# Substitutions in a minibinder against a PTS EIIA domain

The target is a PTS EIIA type-1 domain-containing protein from Bacilli.

Target sequence: MGKGAAIVPTAAGRVVAPFNGKVETIFHTKHAIGLKSEQGTELLIHVGIDTVKLDGKYFTSHVQSGDLIQAGDVLIDFDIEGIQQEGYDVTTPVIVTNTNDFLHKLMRKQMERLQ

Starting binder sequence: GLSKAEELALEFFRYVFSPNGSSEEKFKVLLKLIRKYFPDFPRIQKALDKAEKNPKELDEFFDELPTVYAKEADEDADFFEIKMYQFRKAIRRQ

Co-folded model of the target and the binder:
């Protein structure tokens, strides 16, 4: 079942490919990227919290949607200091995207709110 | 209760995996739901009007929607962004 993690970058602001596969989507603002591995695992790497509001500032993509990738390839560079100076958290959710997890999590949250 | 973004997501989830309906019809339902849940948000409504008038601009609409939403609604921006990504992807896989 799909799982997520969060990474707090402490050195160079750089997203590298965690596996061989392809880029499914580089977001317009370059702060998030969707990947698919050769084994079919789908990941969304989302740099920072609410960083879509930066409208692409501080992010540079080295790839395009459809590109083939190998583990270690540089995908996104981001300016940690610049992002933090604007008041944004650089914590980076890494989410295994799975449609069954979406329904289960949404229904569980609804039940919690009813209590 | 759920936020507007969460309510939209729950309601659309009932349609997105249906074996009936084309991808185009499912995108139209998604646009209708965004309009339904965010009626008092002029930037979102204006973007919807543009996308509905010119279907070729649908990709541009969804590319920019998370930014427009984050700036105007300023609540659950990451949730909304991630769910729009997941729905768009699910529609395309069909």

All structures and outcomes here are computed predictions, untested by experiment.

## E81I/Y85F

In binder helix 5, E81 hydrogen-bonds to target H31 and H46, and Y85 packs against target T25, F27 and L44. Carrying E81I/Y85F, the binder is predicted to be greatly impaired relative to its parent, the starting design. No reliable pose emerges. Both substitutions remove hydrogen-bonding groups, suggesting that this site needs more than hydrophobic contact.

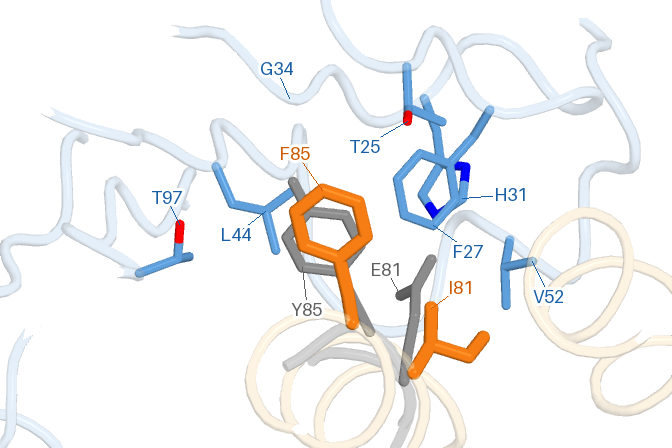
E81I/Y85F near target F27, H31 and L44, with old side chains gray, new ones orange and target residues blue. Here and below, any dashes link polar atoms that lie close in one sampled model; a bond that most other predictions lack is treated as absent in the text.

## L2I/F87M

Binder L2, near the N-terminus, rests on target R113, and F87 in helix 5 on target F102. L2I/F87M is evaluated for binding, and the predicted effect is neutral. Neither new residue keeps a steady contact, so the original contacts seem dispensable. The parent is retained.

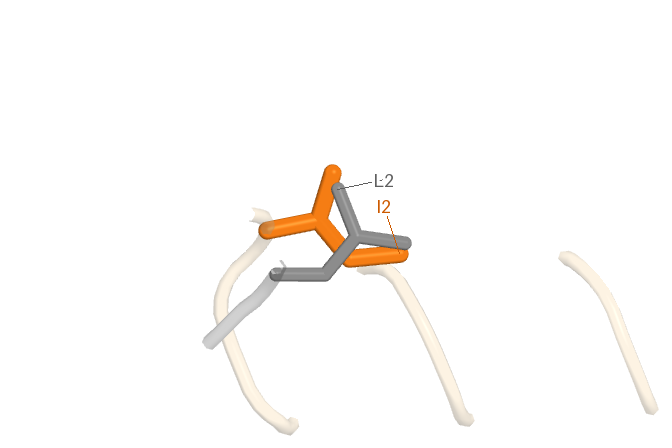
L2I, with the old binder laid onto the new pose and no target residue near enough to draw.

## F17K/P66Q

Binder F17 in helix 1 packs against target T99, while P66 in helix 4 grazes target V52. The expectation is that F17K/P66Q strengthens binding, and this variant becomes the parent.

K17 only brushes target M107, and Q66 target F27. Elsewhere, binder L2, D78 and I82 gain packing on target K109, H46 and I95, respectively, while contacts with target K53 and between binder F13 and target F102 disappear. Replacing proline may relax helix 4, but neither substitution is tested alone.

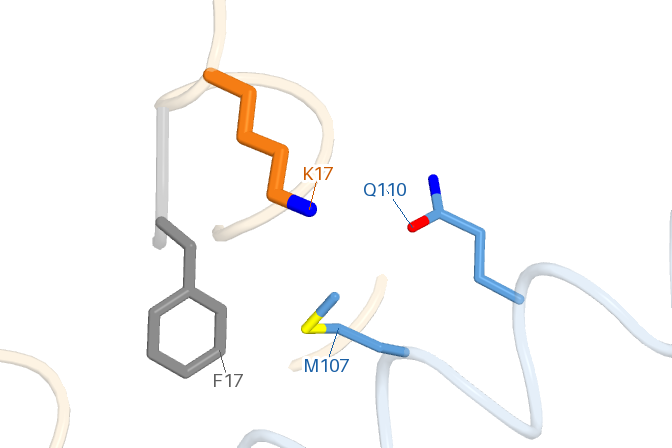
F17K near target M107 and Q110, with the old binder laid onto the new pose.

## A5I/R43K

Neither A5 in binder helix 1 nor R43 in helix 3 has a steady target contact. With A5I/R43K, the binder is greatly improved in predicted binding, and both substitutions are carried forward. The new residues also stay clear of the target, so contacts do not explain the gain. An effect on the binder's own fold is possible.

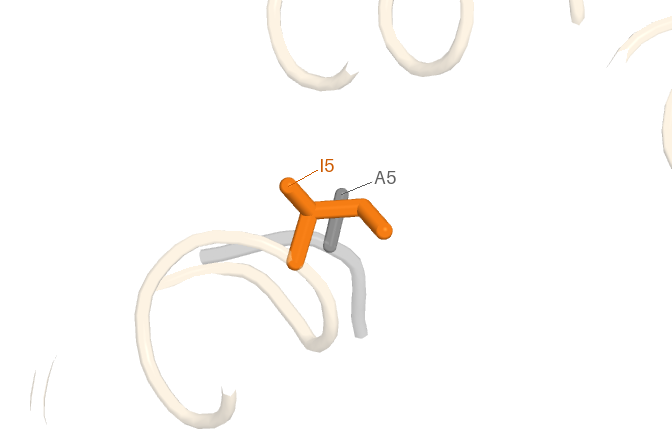
A5I, with no target residue near enough to draw.

## L10E/F13A

In binder helix 1, L10 packs against target L106 and Q110, and F13 against target L103 and L106. The computed verdict on L10E/F13A is strongly unfavorable. The pose shifts, both new residues merely graze target H104, and the salt bridges from binder E6 to target K105 and binder E7 to target R113 break. A carboxylate and a methyl group probably cover the target's leucines poorly.

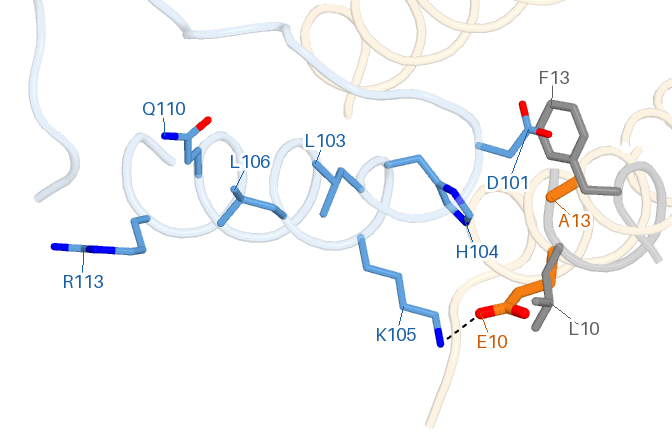
L10E/F13A near target L103, H104, L106 and Q110.

## K83I

Binder K83 in helix 5 lies near the like charge of target K105. K83I is expected to weaken binding. I83 packs on target F102, but binder A9 loses its contact with that ring, and the salt bridges from binder E6 to target K105 and binder K89 to target E24 are lost. Removing an apparent repulsion seems not to repay the disturbance to other contacts.

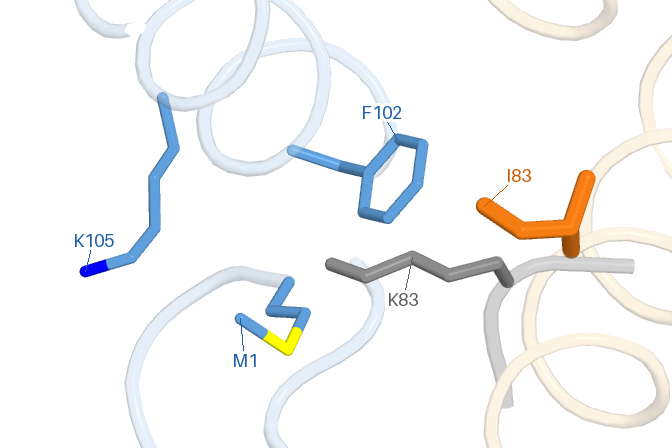
K83I near target F102 and K105.

## E57N

E57 lies in a binder loop without steady target contact. Carrying E57N, the binder is impaired in predicted binding. N57 makes no contact either, yet the pose shifts, and binder E6 exchanges target K105 for R108 while E7 loses target R113. The cause appears indirect, perhaps a change in loop conformation or overall charge.

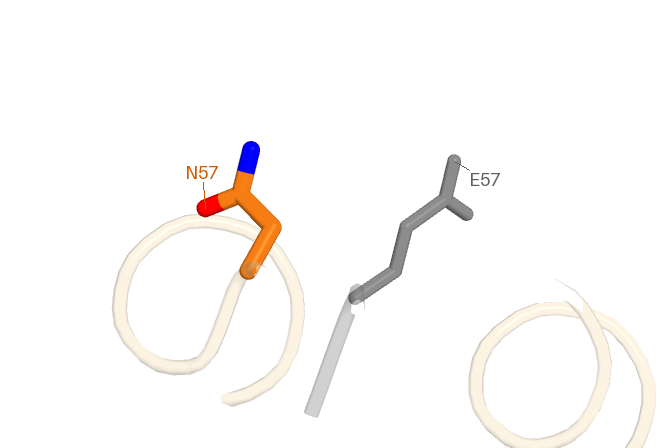
E57N, with no target residue near enough to draw.

## E7V/Y85E

Binder E7 pairs with target R113. Binder Y85 hydrogen-bonds to target E24 and lies across target T25, F27, G34, L44 and T97. For E7V/Y85E, the prediction is strongly unfavorable, with no dependable pose. Valine cannot form a salt bridge, and glutamate would replace a broad ring with a negative charge near target E24. Either could contribute.

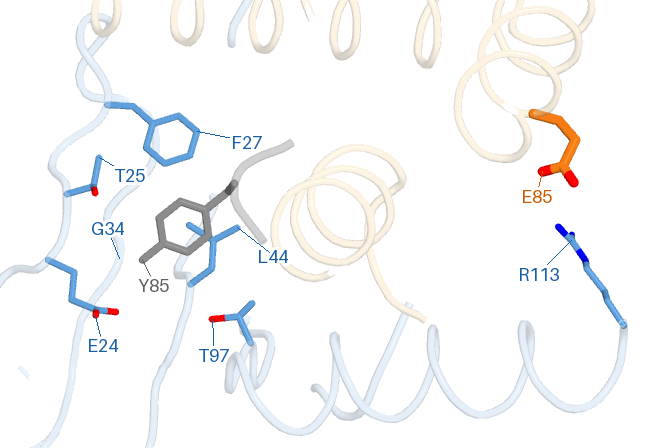
Y85E, with the variant laid onto the earlier pose, near target E24, T25, F27 and L44.

## A9I/Q86S

Binder A9 in helix 1 and Q86 in helix 5 both touch target F102, and Q86 also reaches target T97. A9I/Q86S is expected to weaken binding considerably. I9 adds contact with target L106, S86 keeps F102 but loses T97, and binder E6 switches from target K105 to K109. The fit around F102 may depend on having a small residue at binder position 9 and a longer one at 86.

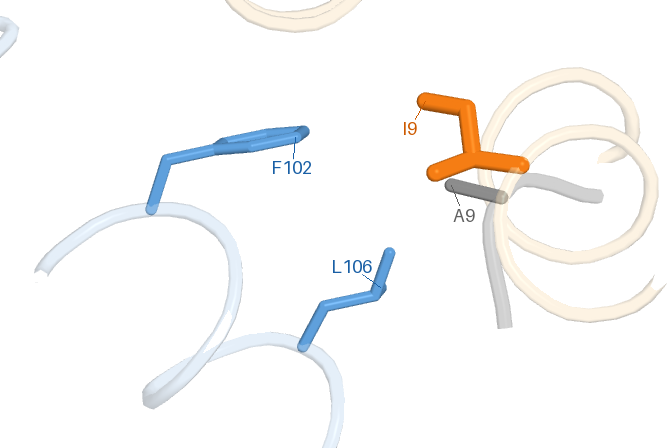
A9I near target F102 and L106.

## E7Q/E81K

Binder E7 pairs with target R113, while E81 hydrogen-bonds to target H31 and H46 and touches V52. With E7Q/E81K, the binder is predicted to be severely impaired, and no credible pose is found. Glutamine removes the charge facing the arginine, and lysine cannot accept hydrogen bonds from the histidines. As with E81I/Y85F, losing the carboxylate at 81 accompanies loss of the pose.

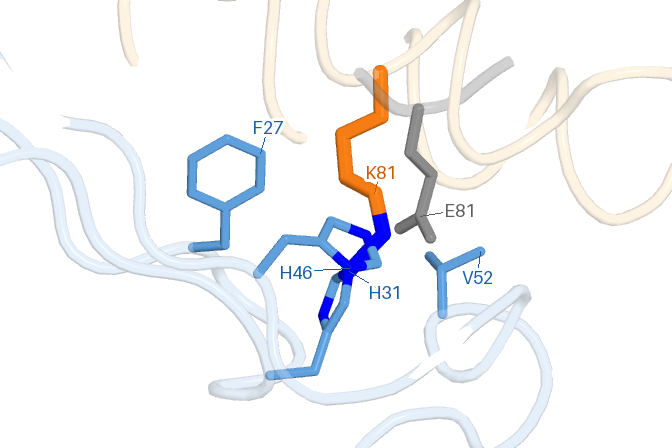
E81K near target F27, H31, H46 and V52.

## E7M/Q94M

Binder E7 bridges to target R113, and the terminal Q94 grazes target L103. The computed effect of E7M/Q94M is unfavorable. Neither methionine holds a contact, and binder E6, A9 and D78 lose interactions, although K89 and R93 gain some. The lost E7 salt bridge plausibly matters. Since this variant still docks, the larger losses accompanying E7V and E7Q may owe much to their partner substitutions.

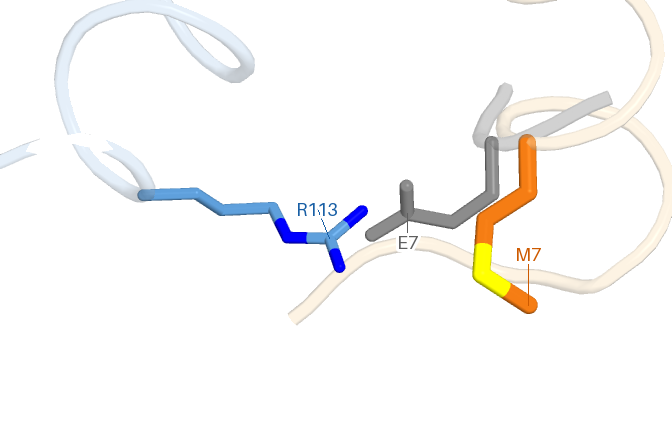
E7M near target R113.

## L10V/Q86E

Binder L10 packs on target L106 and Q110, and Q86 on target T97 and F102. L10V/Q86E is predicted to weaken binding sharply. Both positions lose contact as the pose shifts. Valine may be too short to reach the target helix, and a charge at 86 may be costly beside an aromatic ring.

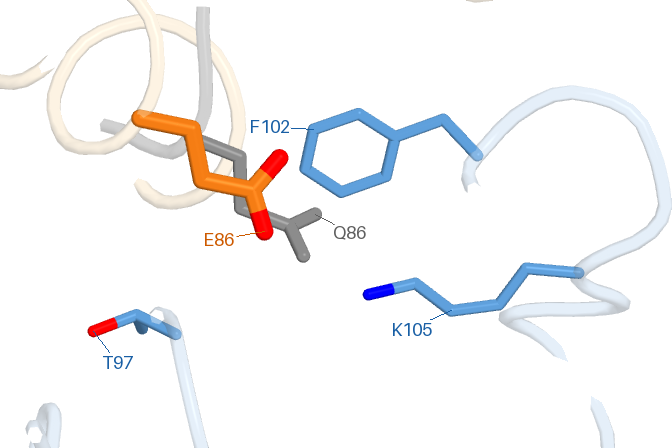
Q86E near target T97, F102 and K105.

## A90Y

A90 in binder helix 5 sits against target F102 and L103. Carrying A90Y, the binder is greatly impaired in modelled binding. Y90 touches target T99 and L103 but not F102, and binder R93 loses its hydrogen bond to target N100. The likely reason is steric, with alanine allowing a close approach that a ring obstructs.

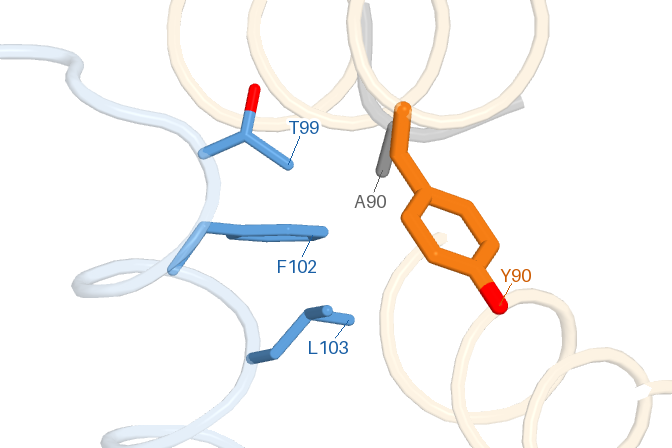
A90Y near target T99, F102 and L103.

## K71H/F87Y

Binder K71 in helix 4 forms a salt bridge with target D55, and F87 grazes target F102. The predicted effect of K71H/F87Y is unfavorable. H71 hydrogen-bonds to D55 and packs on target K53, Y87 makes no steady contact, and the pose shifts, breaking the salt bridges of binder E6 and E7. A largely neutral histidine may be a weaker partner for aspartate, though the tyrosine could also be responsible.

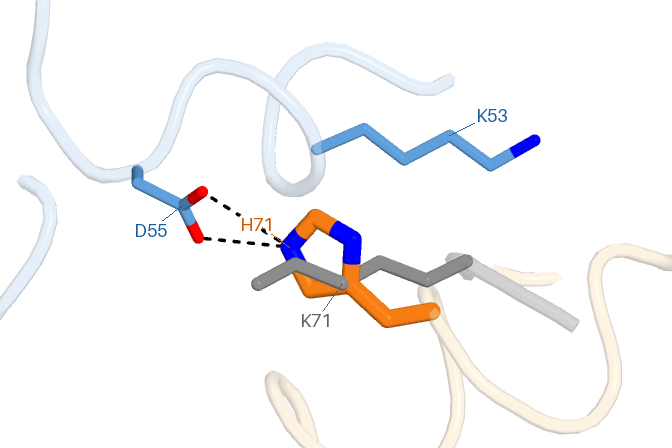
K71H near target K53 and D55.

## A9H/A90F

Binder A9 and A90 both touch target F102, with A90 also meeting L103. The expectation is that A9H/A90F greatly weakens binding. In a shifted pose, H9 brushes target N100 and H104, F90 packs on N100, and neither retains F102. Together with A9I/Q86S and A90Y, this suggests little spare room around that ring.

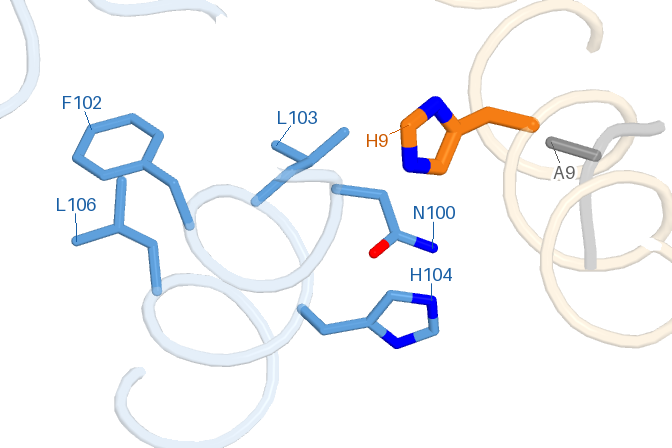
A9H near target N100, F102 and H104.

## E81D/F87I

Binder E81 hydrogen-bonds to target H31 and H46, while F87 lightly touches target F102. With E81D/F87I, the binder is severely impaired in predicted binding. D81 keeps both hydrogen bonds and I87 makes no steady contact, but the pose shifts and helix 1 loses salt bridges. The shorter aspartate may satisfy the histidines only by pulling the binder out of place.

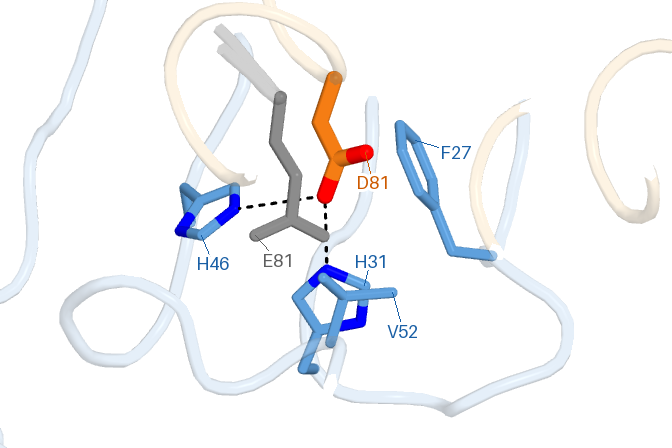
E81D near target F27, H31, H46 and V52.

## D63L/D78Y

Binder D63 in helix 4 rests on target H28. D78 in helix 5 packs on target I49 and hydrogen-bonds to target H46 and the backbone of D50, despite that residue's like charge. The computed verdict on D63L/D78Y is strongly unfavorable, and no reliable pose remains. Tyrosine probably cannot reproduce the compact hydrogen bonding of D78, although D63L may share in the loss.

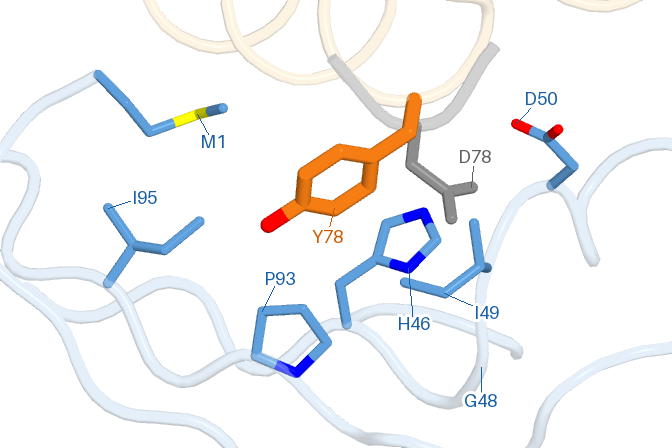
D78Y near target H46, G48, I49 and D50.

## L48V

L48 in binder helix 3 has no steady target contact. L48V is expected to strengthen binding, and this variant becomes the parent. V48 also stays off the target, but binder E6 now packs against target K105. A small adjustment within the binder may seat helix 1 better, though the contacts do not establish this.

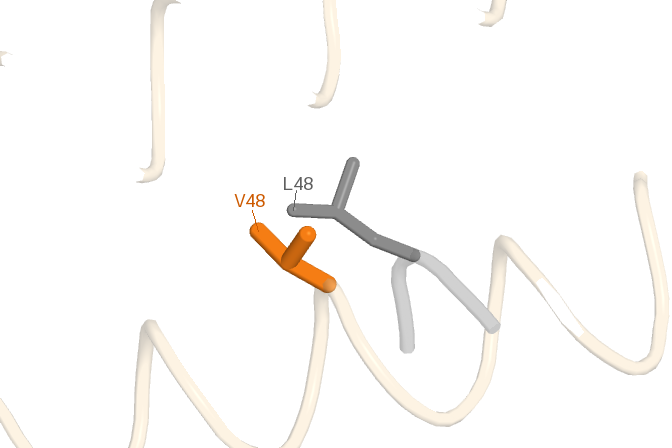
L48V, with no target residue near enough to draw.

## S18G/E81D

Binder S18 lies in a loop without steady target contact, and E81 hydrogen-bonds to target H31 and H46. Carrying S18G/E81D, the binder is predicted to be greatly impaired. G18 makes no contact, D81 keeps H31 but loses H46, and the shifted pose takes binder L2 off target K105, L106 and K109. Glycine may loosen the loop, but both E81D variants shift and fare poorly, which points to the reach of glutamate.

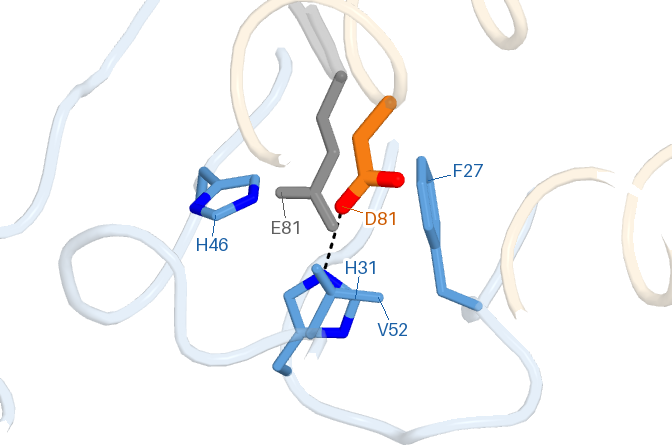
E81D near target F27, H31, H46 and V52.

## The final design

The best design carries A5I/F17K/R43K/L48V/P66Q. Its modelled interface is confident, and its predicted binding is far better than that of the starting design.

Final binder sequence: GLSKIEELALEFFRYVKSPNGSSEEKFKVLLKLIRKYFPDFPKIQKAVDKAEKNPKELDEFFDELQTVYAKEADEDADFFEIKMYQFRKAIRRQ

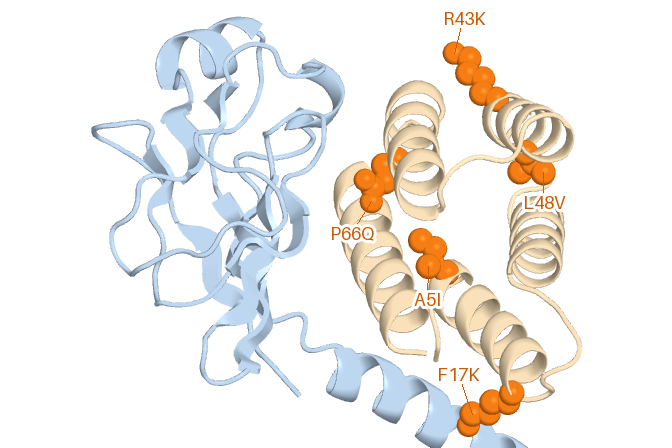
The final complex, with the target pale blue, the binder pale orange and side chains that differ from the start as orange spheres.

## What the target wants from a binder

The predictions favor an interface carried by binder helices 1 and 5. In helix 5, they favor aspartate at 78 and the longer glutamate at 81 for the target's H31, H46 and D50 region, and tyrosine at 85 over target T25, F27 and L44. Around target F102, alanines at binder 9 and 90 and a neutral glutamine at 86 fit best among the residues tried.

In helix 1, they favor large hydrophobic side chains at 10 and 13 against target L103 and L106, with glutamates at 6 and 7 facing target K105 and R113. Binder K89 and R93 complement target E24 and E42 in the final model, though neither is varied. Most of these preferences rest on paired substitutions and remain inferences.

The predictions disfavor bulk at binder 9 or 90, shorter side chains at 10 or 13, and shortening or removing the carboxylate at 81. A new hydrophobic contact, as with K83I, need not help. The predicted gains come from positions with little or no target contact in the parent, which favors preserving the central contacts while exploring the scaffold behind them, with E57N as a reminder that such changes can also hurt.